# Study guide: a nanobody against a DUF4326 domain-containing protein

The target is a bacterial DUF4326 domain-containing protein, and the binder is a nanobody. The surface it covers is mostly helical. Target residues Thr53, Lys56 and Phe57 lie on one helix, Ala60, Gln61 and Thr62 follow just after it, and Leu98 sits on another helix near the chain's end, with Asp104 beyond. This patch mixes greasy, polar and charged groups. The structures and binding effects described here are all computed; however plausible, none has been measured.

Residues are numbered sequentially along each chain, so nanobody numbers may differ from standard antibody schemes.

Target sequence: MPERVQLSREKGWRMPANTVKVDRTNKRLGNPYNVGSVDPVTGRTITPELAVTLFKFLWAQTAFRPVFAPLLAEIRGKNLACWCKRGEPCHADVLLELANAEPDA

Starting binder, the first parent sequence: QVQLVESGGGLVQPRGSLRLSCAASGFYIRLFPMSWYRQAPGKEREMVSTISDNGRTTNYSDSVKGRFTISRDNAKNTVYLHMNSLKPEDTAVYYCNAEHHLLNPWGQGTQVTVSS

Backbone model:
Amino acid sequence: MPERVQLSREKGWRMPANTVKVDRTNKRLGNPYNVGSVDPVTGRTITPELAVTLFKFLWAQTAFRPVFAPLLAEIRGKNLACWCKRGEPCHADVLLELANAEPDA
Amino acid sequence: QVQLVESGGGLVQPRGSLRLSCAASGFYIRLFPMSWYRQAPGKEREMVSTISDNGRTTNYSDSVKGRFTISRDNAKNTVYLHMNSLKPEDTAVYYCNAEHHLLNPWGQGTQVTVSS
């Protein structure tokens, strides 16, 4: 099963095979919602949880399907690497679900 | 355009039943918990019921518990509220929303009127 991988700056660390980096340097797959910023629509400070919720909503919109569907196909079956610590909310989990989910019945 | 459209309201006698529908367009609801809210004249909008994204966990306000049932059909992109044993106190405009109203504007709602 494809899984989330935590990036590391430790000397000697290497990204595993069959893995795509989806941190903010990835313009297509990174999470554009910055933790600590204030969301101008709601006035709420963006927590890690809210950043993932907003990402999920962005990727759930049908208007963006022509852009997002090919990207999901490219990452299907691949691990996704980000800086988020294990157990923390991460947009990589949303991408893993979207790319590898079974079709709805 | 992201939209939630509520329907199925109407005028009903006490102890009657109605089924409300919430049809989503512009986004897929399968990733989100969904909720029903209601607003009676002169009152604040209040939560009625919630359902988890996979449909396995539901919650109800005390005032409707045992009488209302929330359900979802992700393939049809639709959420339902089955209302039984209706009371005049249930008279309100009913709204649906995703992620506890954090993500979507409110729709027009659907009016439920329980005659006395």
């Amino acid at each position: 099963m494809p899984e989330r991988v935590q990036l590391s700056r430790e000397k000697g660390w290497r990204m595993p095979a069959n893995t795509v980096k989806v941190d903010r340097t990835n313009k297509r797959l990174g999470n554009p919602y910055n933790v600590g910023s204030v969301d101008p629509v709601t006035g709420r400070t963006i927590t890690p949880e809210l950043a993932v919720t907003l990402f999920k909503f962005l990727w759930a919109q049908t208007a963006f399907r022509p852009v997002f569907a090919p990207l999901l196909a490219e990452i299907r079956g691949k691990n996704l690497a980000c800086w988020c610590k294990r157990g923390e909310p991460c947009h990589a989990d949303v991408l893993l679900e979207l790319a590898n989910a079974e079709p709805d019945a | 355009q992201v939209q939630l459209v509520e329907s199925g309201g109407g005028l009903v006698q006490p102890r009657g039943s109605l089924r409300l529908s919430c049809a989503a367009s512009g986004f897929y609801i399968r990733l989100f918990p969904m909720s029903w809210y209601r607003q009676a004249p002169g009152k604040e909008r209040e939560m009625v019921s919630t359902i988890s994204d996979n449909g396995r966990t539901t919650n109800y306000s005390d005032s409707v518990k045992g009488r209302f049932t929330i359900s979802r059909d992700n393939a049809k992109n639709t959420v339902y509220l089955h209302m039984n044993s209706l009371k005049p106190e249930d008279t309100a405009v009913y709204y649906c929303n995703a992620e506890h109203h954090l993500l979507n504007p409110w729709g027009q709602g659907t009016q439920v009127t329980v005659s006395s």

1. In the binder's first loop, CDR1, Arg30 forms a salt bridge with target Asp104, while Leu31 packs on Lys56 and Leu98 and makes a backbone hydrogen bond to Lys56. What happens with two mutations together, Arg30 to His and Leu31 to Gly? Predicted binding is reduced, and the parent sequence stays. The model gives no dependable placement for the new residues. Glycine has no side chain to cover the greasy patch, which may contribute, but the pair cannot be separated.

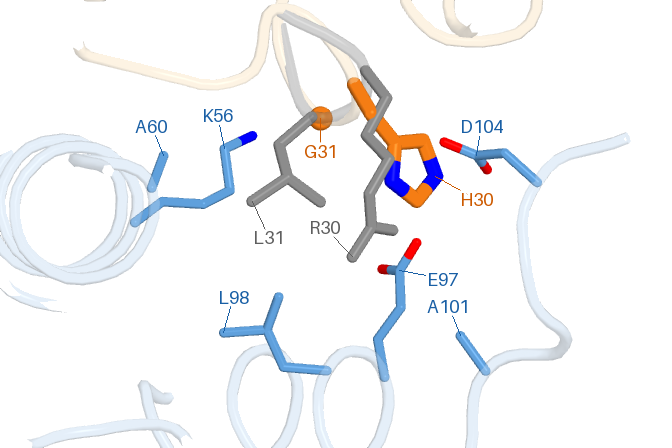
Arg30 to His and Leu31 to Gly, laid onto the earlier pose near target Lys56, Ala60, Glu97, Leu98, Ala101 and Asp104; old side chains are gray, new ones orange and target residues blue. The close-ups each come from a single predicted structure, whose polar contacts are dashed; some don't hold up in repeat predictions, and the text doesn't count them.

2. Tyr28, also in CDR1, packs on target Thr62 and shares a backbone-to-backbone hydrogen bond with Ala60. Can Tyr28 to Ser do the same job? This variant scores far below the parent sequence, which is kept. Its contacts cannot be read with confidence. Serine lacks the large aromatic ring, a likely reason for the drop.

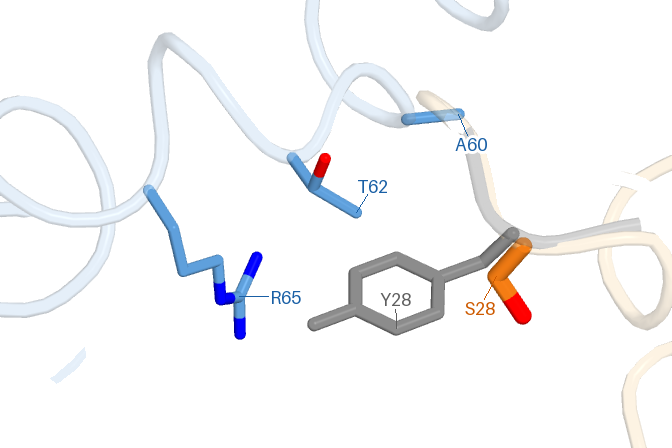
Tyr28 to Ser, laid onto the earlier pose beside target Ala60, Thr62 and Arg65.

3. Gly26, at the start of CDR1, has no side chain and meets target Thr62 through backbone hydrogen bonds. What does Gly26 to Met do? The mutation is expected to reduce affinity, so glycine remains. No reliable new pose emerges. An uncharged, oily side chain may suit this spot poorly.

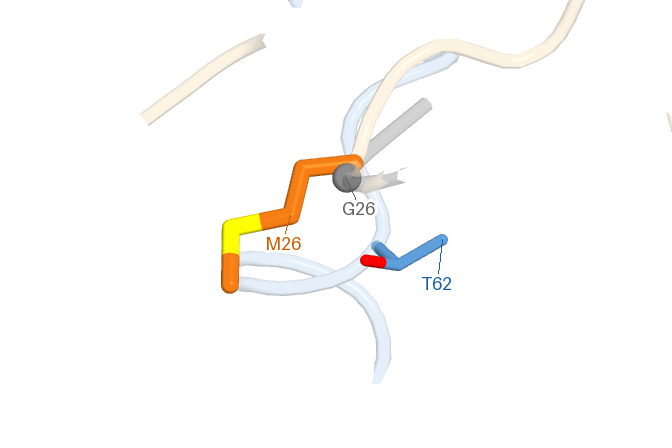
Gly26 to Met, laid onto the earlier pose beside target Thr62.

4. Suppose the same glycine, with its backbone bonds to Thr62, receives a long charged side chain instead: Gly26 to Arg. Is that better or worse? Predicted binding is essentially unchanged, and the mutation is not carried forward. Arg26 keeps a backbone-to-backbone bond with Thr62. Elsewhere, binder Glu99 gains a hydrogen bond to Thr53 while Phe27 loses its packing on Gln61, a mixed exchange that fits the level result.

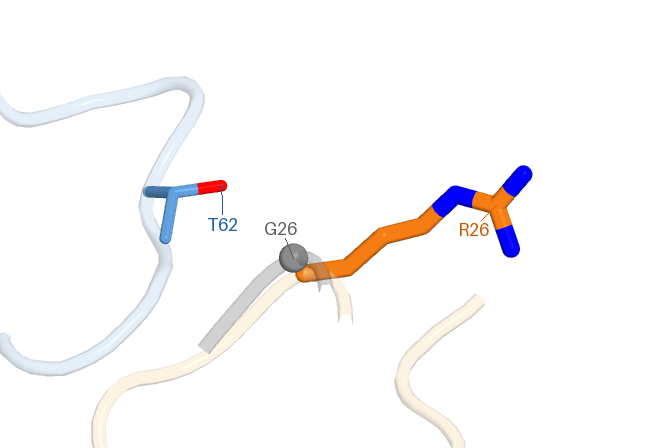
Gly26 to Arg beside target Thr62.

5. Now two CDR1 mutations come together: Gly26 to Ala, at the residue bonded to Thr62, and Leu31 to Gln, at the residue packed on Lys56 and Leu98. Do these modest changes pass? Predicted binding is strongly reduced, and neither is kept. The new contacts are not resolved. Glutamine is polar where leucine was greasy, which may hurt, though the alanine could share the blame.

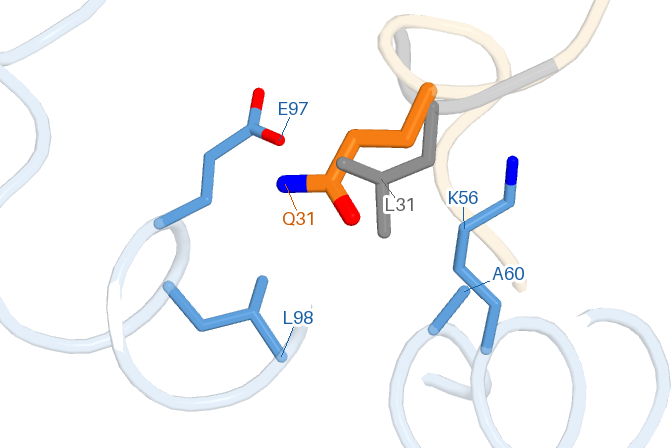
Leu31 to Gln, laid onto the earlier pose near target Lys56, Ala60, Glu97 and Leu98.

6. Asp53 in CDR2 has no steady contact with the target, and Leu102 in CDR3 only grazes Thr42 and Arg44. What follows from Asp53 to Lys with Leu102 to Ile? The variant scores above the parent sequence and replaces it, so both mutations carry forward. Lys53 now forms a salt bridge with target Glu97, despite sitting near the like-charged Lys56. Ile102 also reaches Leu50, lightly. The new charge pairing is a plausible source of the gain, but the two changes were not tested apart.

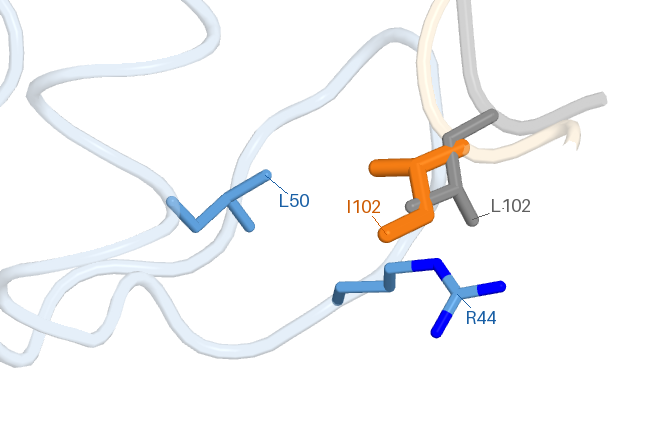
Leu102 to Ile near target Arg44 and Leu50.

7. Arg30 still pairs with target Asp104, and Asn104 in CDR3 touches Phe57 only lightly. Would Arg30 to Asn and Asn104 to His help or harm? Together they are expected to enhance affinity, and both join the new parent sequence. Asn30 has only slight contact with Asp104, while His104 packs on Phe57. An aromatic ring against another may help, but the contacts don't show why giving up the salt bridge costs so little.

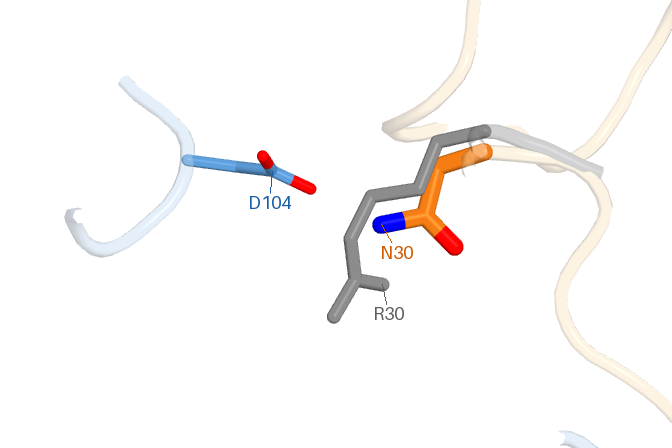
Arg30 to Asn beside target Asp104.

8. In this parent, Tyr28 packs on Thr62 and Arg65 and keeps its backbone bond with Ala60; Glu99 in CDR3 packs on Thr53 and forms a salt bridge with Lys56. Can Tyr28 to Ile and Glu99 to His replace them? The pair scores far below the parent sequence, which is retained. No trustworthy pose shows the new contacts. Isoleucine is greasy but not aromatic, and histidine lacks glutamate's negative charge; either loss could matter.

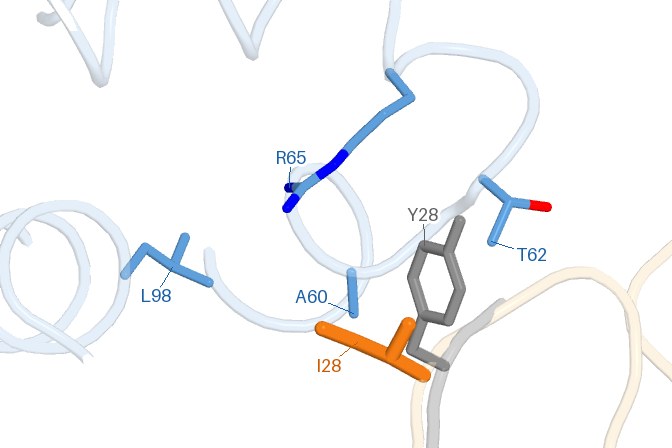
Tyr28 to Ile, laid onto the earlier pose near target Ala60, Thr62, Arg65 and Leu98.

9. Ile102 grazes Thr42, Arg44 and Leu50, while His104 packs on Phe57. Do leucines serve as well at both places, with Ile102 to Leu and His104 to Leu? Predicted binding is reduced, and the earlier residues stay. Yet Leu102 packs on Arg44, Leu104 still packs on Phe57, and Leu103 gains Leu54. Glu99 does lose its packing on Thr53, but these contacts don't clearly account for the result.

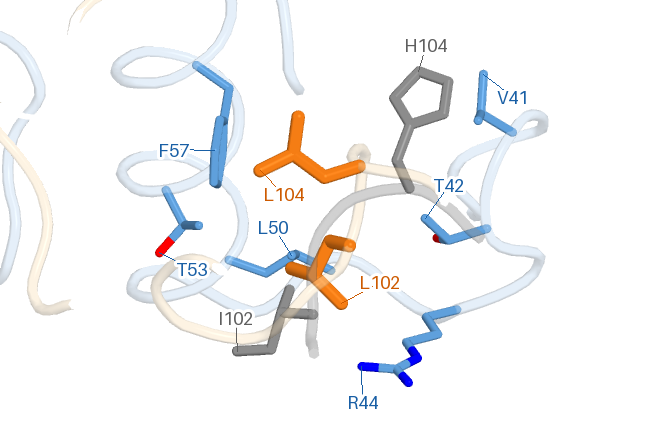
Ile102 to Leu and His104 to Leu near target Val41, Thr42, Arg44, Leu50, Thr53 and Phe57.

10. Asn30 lies lightly against target Asp104, and Phe32 packs on Lys56, Phe57 and Ala60. What is the effect of Asn30 to Gln together with Phe32 to Met? Affinity is expected to fall sharply, and the parent sequence stands. The new side chains have no confident placement. Methionine is greasy but has no ring, a possible weakness beside Phe57, though Gln30 may contribute.

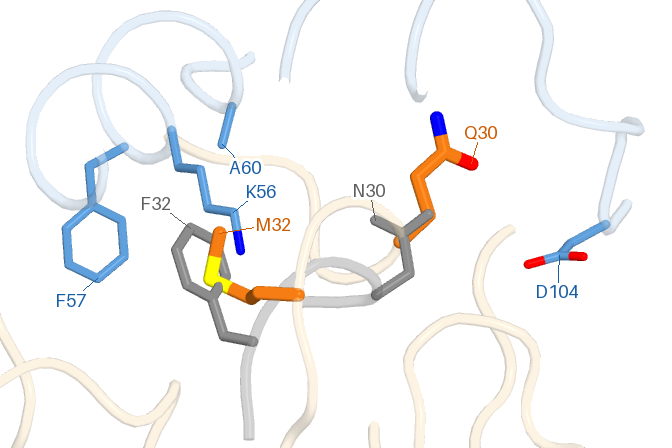
Phe32 to Met and Asn30 to Gln near target Lys56, Phe57, Ala60 and Asp104.

11. In CDR3, Ile102 makes light contact with Thr42, Arg44 and Leu50, and its neighbor Leu103 packs on Phe57. What if they become charged and polar, Ile102 to Arg and Leu103 to Ser? Predicted binding is strongly reduced; both mutations are dropped. Arg102 does gain a salt bridge with target Asp39 and packs on Val41 and Leu54, but Ser103 has no steady contact, and Glu99 loses both Thr53 and Lys56. Small, polar serine probably replaces leucine poorly against Phe57, although the joint test leaves this open.

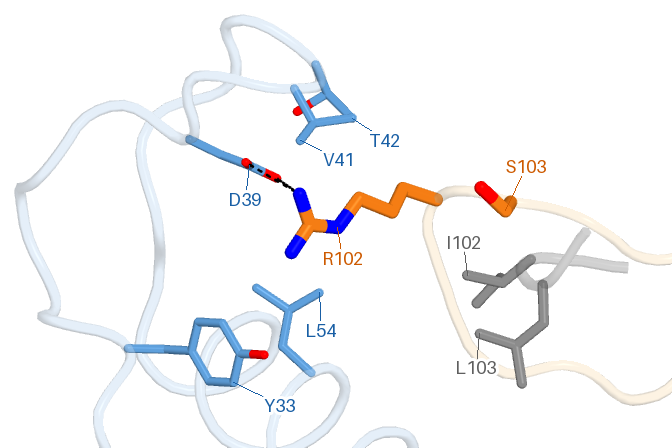
Ile102 to Arg and Leu103 to Ser, with the old binder laid onto the new pose near target Tyr33, Asp39, Val41, Thr42 and Leu54.

12. Tyr28, on Thr62 and Arg65, and Glu99, paired with Lys56 and packed on Thr53, change together again: Tyr28 to Thr and Glu99 to Thr. Does threonine suffice? The variant scores far below the parent sequence, which continues unchanged. Its contacts remain uncertain. Threonine supplies neither tyrosine's ring nor glutamate's charge, so either mutation may be costly.

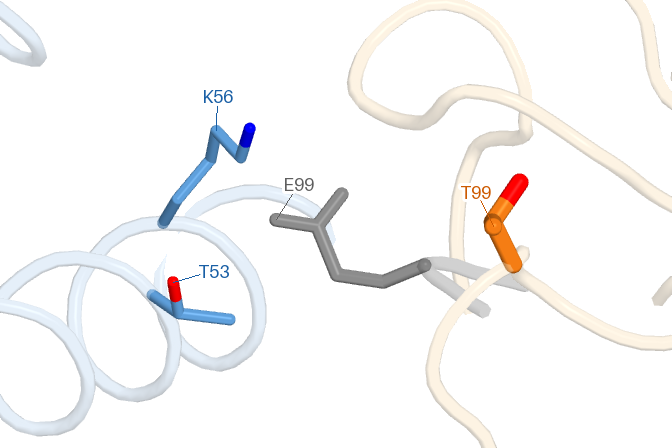
Glu99 to Thr, laid onto the earlier pose beside target Thr53 and Lys56.

13. Tyr28 is next changed alone, to Pro. It starts with packing on Thr62 and Arg65 and a backbone bond with Ala60; how much survives? Predicted binding drops greatly, and tyrosine is retained. The model offers no confident new pose. As proline also lacks the aromatic ring, losing that broad surface is a likely cause.

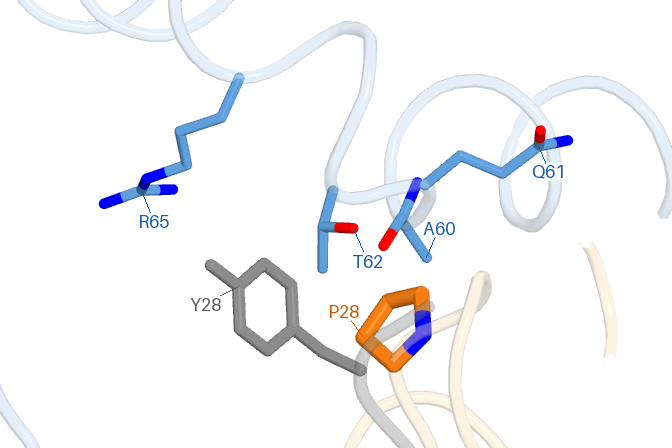
Tyr28 to Pro, laid onto the earlier pose near target Ala60, Gln61, Thr62 and Arg65.

14. Phe32 packs on Lys56, Phe57 and Ala60. If Phe32 to Ala is the only mutation, is the ring missed? Much lower affinity is expected, and the parent sequence keeps its phenylalanine. No new contacts can be assigned reliably. Alanine is far smaller and probably leaves much of this greasy surface uncovered.

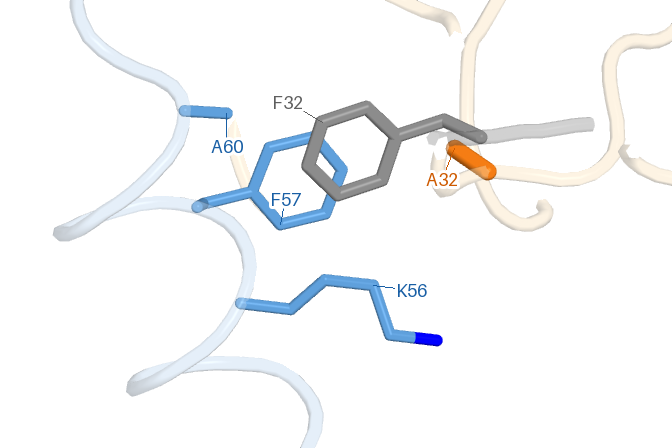
Phe32 to Ala near target Lys56, Phe57 and Ala60.

15. Gly26 still shares a backbone-to-backbone bond with target Thr62. How does Gly26 to Leu fare there? It scores far below the parent sequence, so glycine stays. The resulting pose is too uncertain to read. Here again, an oily side chain seems a poor fit beside Thr62.

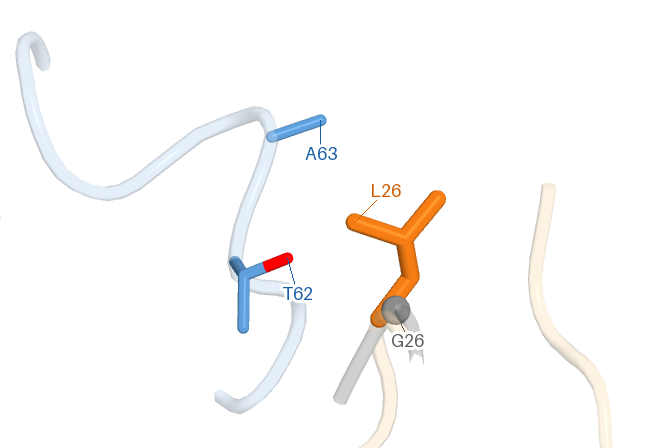
Gly26 to Leu, laid onto the earlier pose beside target Thr62 and Ala63.

16. Leu31 packs on Lys56, Glu97 and Leu98 and makes a backbone hydrogen bond to Lys56. What does another greasy residue offer, with Leu31 to Met? Predicted binding is improved, and the mutation is carried forward. Met31 keeps the backbone bond and packs on Val94, Glu97 and Leu98, while His100 in CDR3 gains contacts with Arg44, Glu49 and Leu50. Methionine's long, flexible, greasy side chain probably suits this patch.

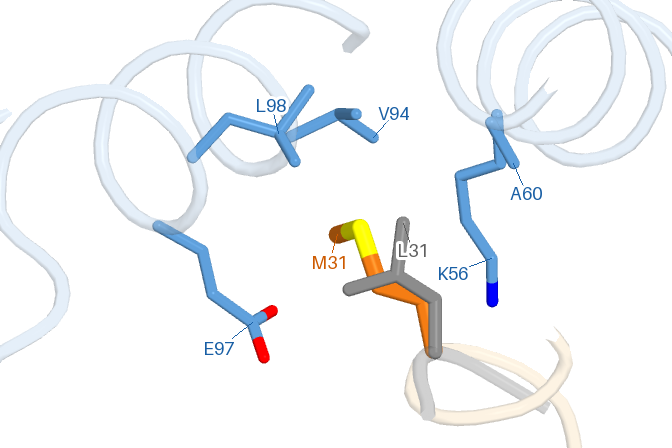
Leu31 to Met near target Lys56, Ala60, Val94, Glu97 and Leu98.

This last variant is the overall best. It carries Asn30, Met31, Lys53, Ile102 and His104, and its predicted binding is far above the starting design's, though confidence in the modelled interface is only moderate.

Final binder sequence: QVQLVESGGGLVQPRGSLRLSCAASGFYINMFPMSWYRQAPGKEREMVSTISKNGRTTNYSDSVKGRFTISRDNAKNTVYLHMNSLKPEDTAVYYCNAEHHILHPWGQGTQVTVSS

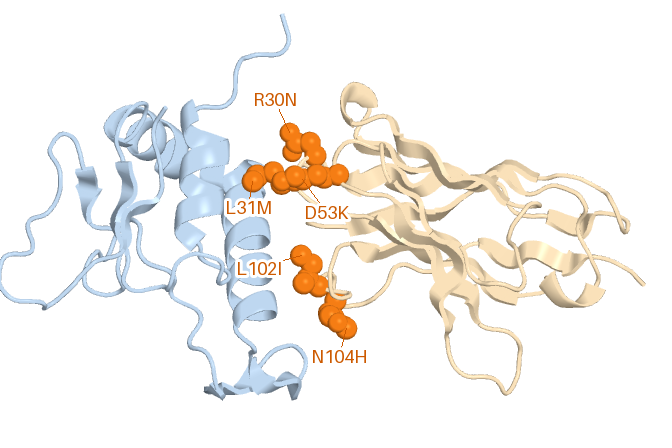
The whole final complex, with the target pale blue, the binder pale orange and the side chains that differ from the start shown as orange spheres.

What does this target want from a binder? The predictions favor a CDR1 built around two aromatic residues. Tyr28 lies over Thr62 and Arg65, and Phe32 covers Lys56, Phe57 and Ala60; single mutations at each support keeping them. Position 31 favors a greasy side chain, with methionine ahead of leucine, while glycine and glutamine did poorly in paired tests. Position 26 is best left as glycine: arginine is tolerated, but methionine and leucine are not favored.

Charge should match the target locally. Lys53 facing Glu97 and Glu99 facing Lys56 look useful, though neither was tested alone. In CDR3, Ile102, Leu103 and His104 form a mainly greasy and aromatic edge near Phe57. Polar or charged replacements at 102 and 103 look risky, but those mutations came as a pair. At position 30, asparagine is acceptable alongside His104, so the salt bridge to Asp104 seems dispensable. Above all, the predictions advise against trimming the aromatic residues of CDR1 or putting oily side chains at position 26.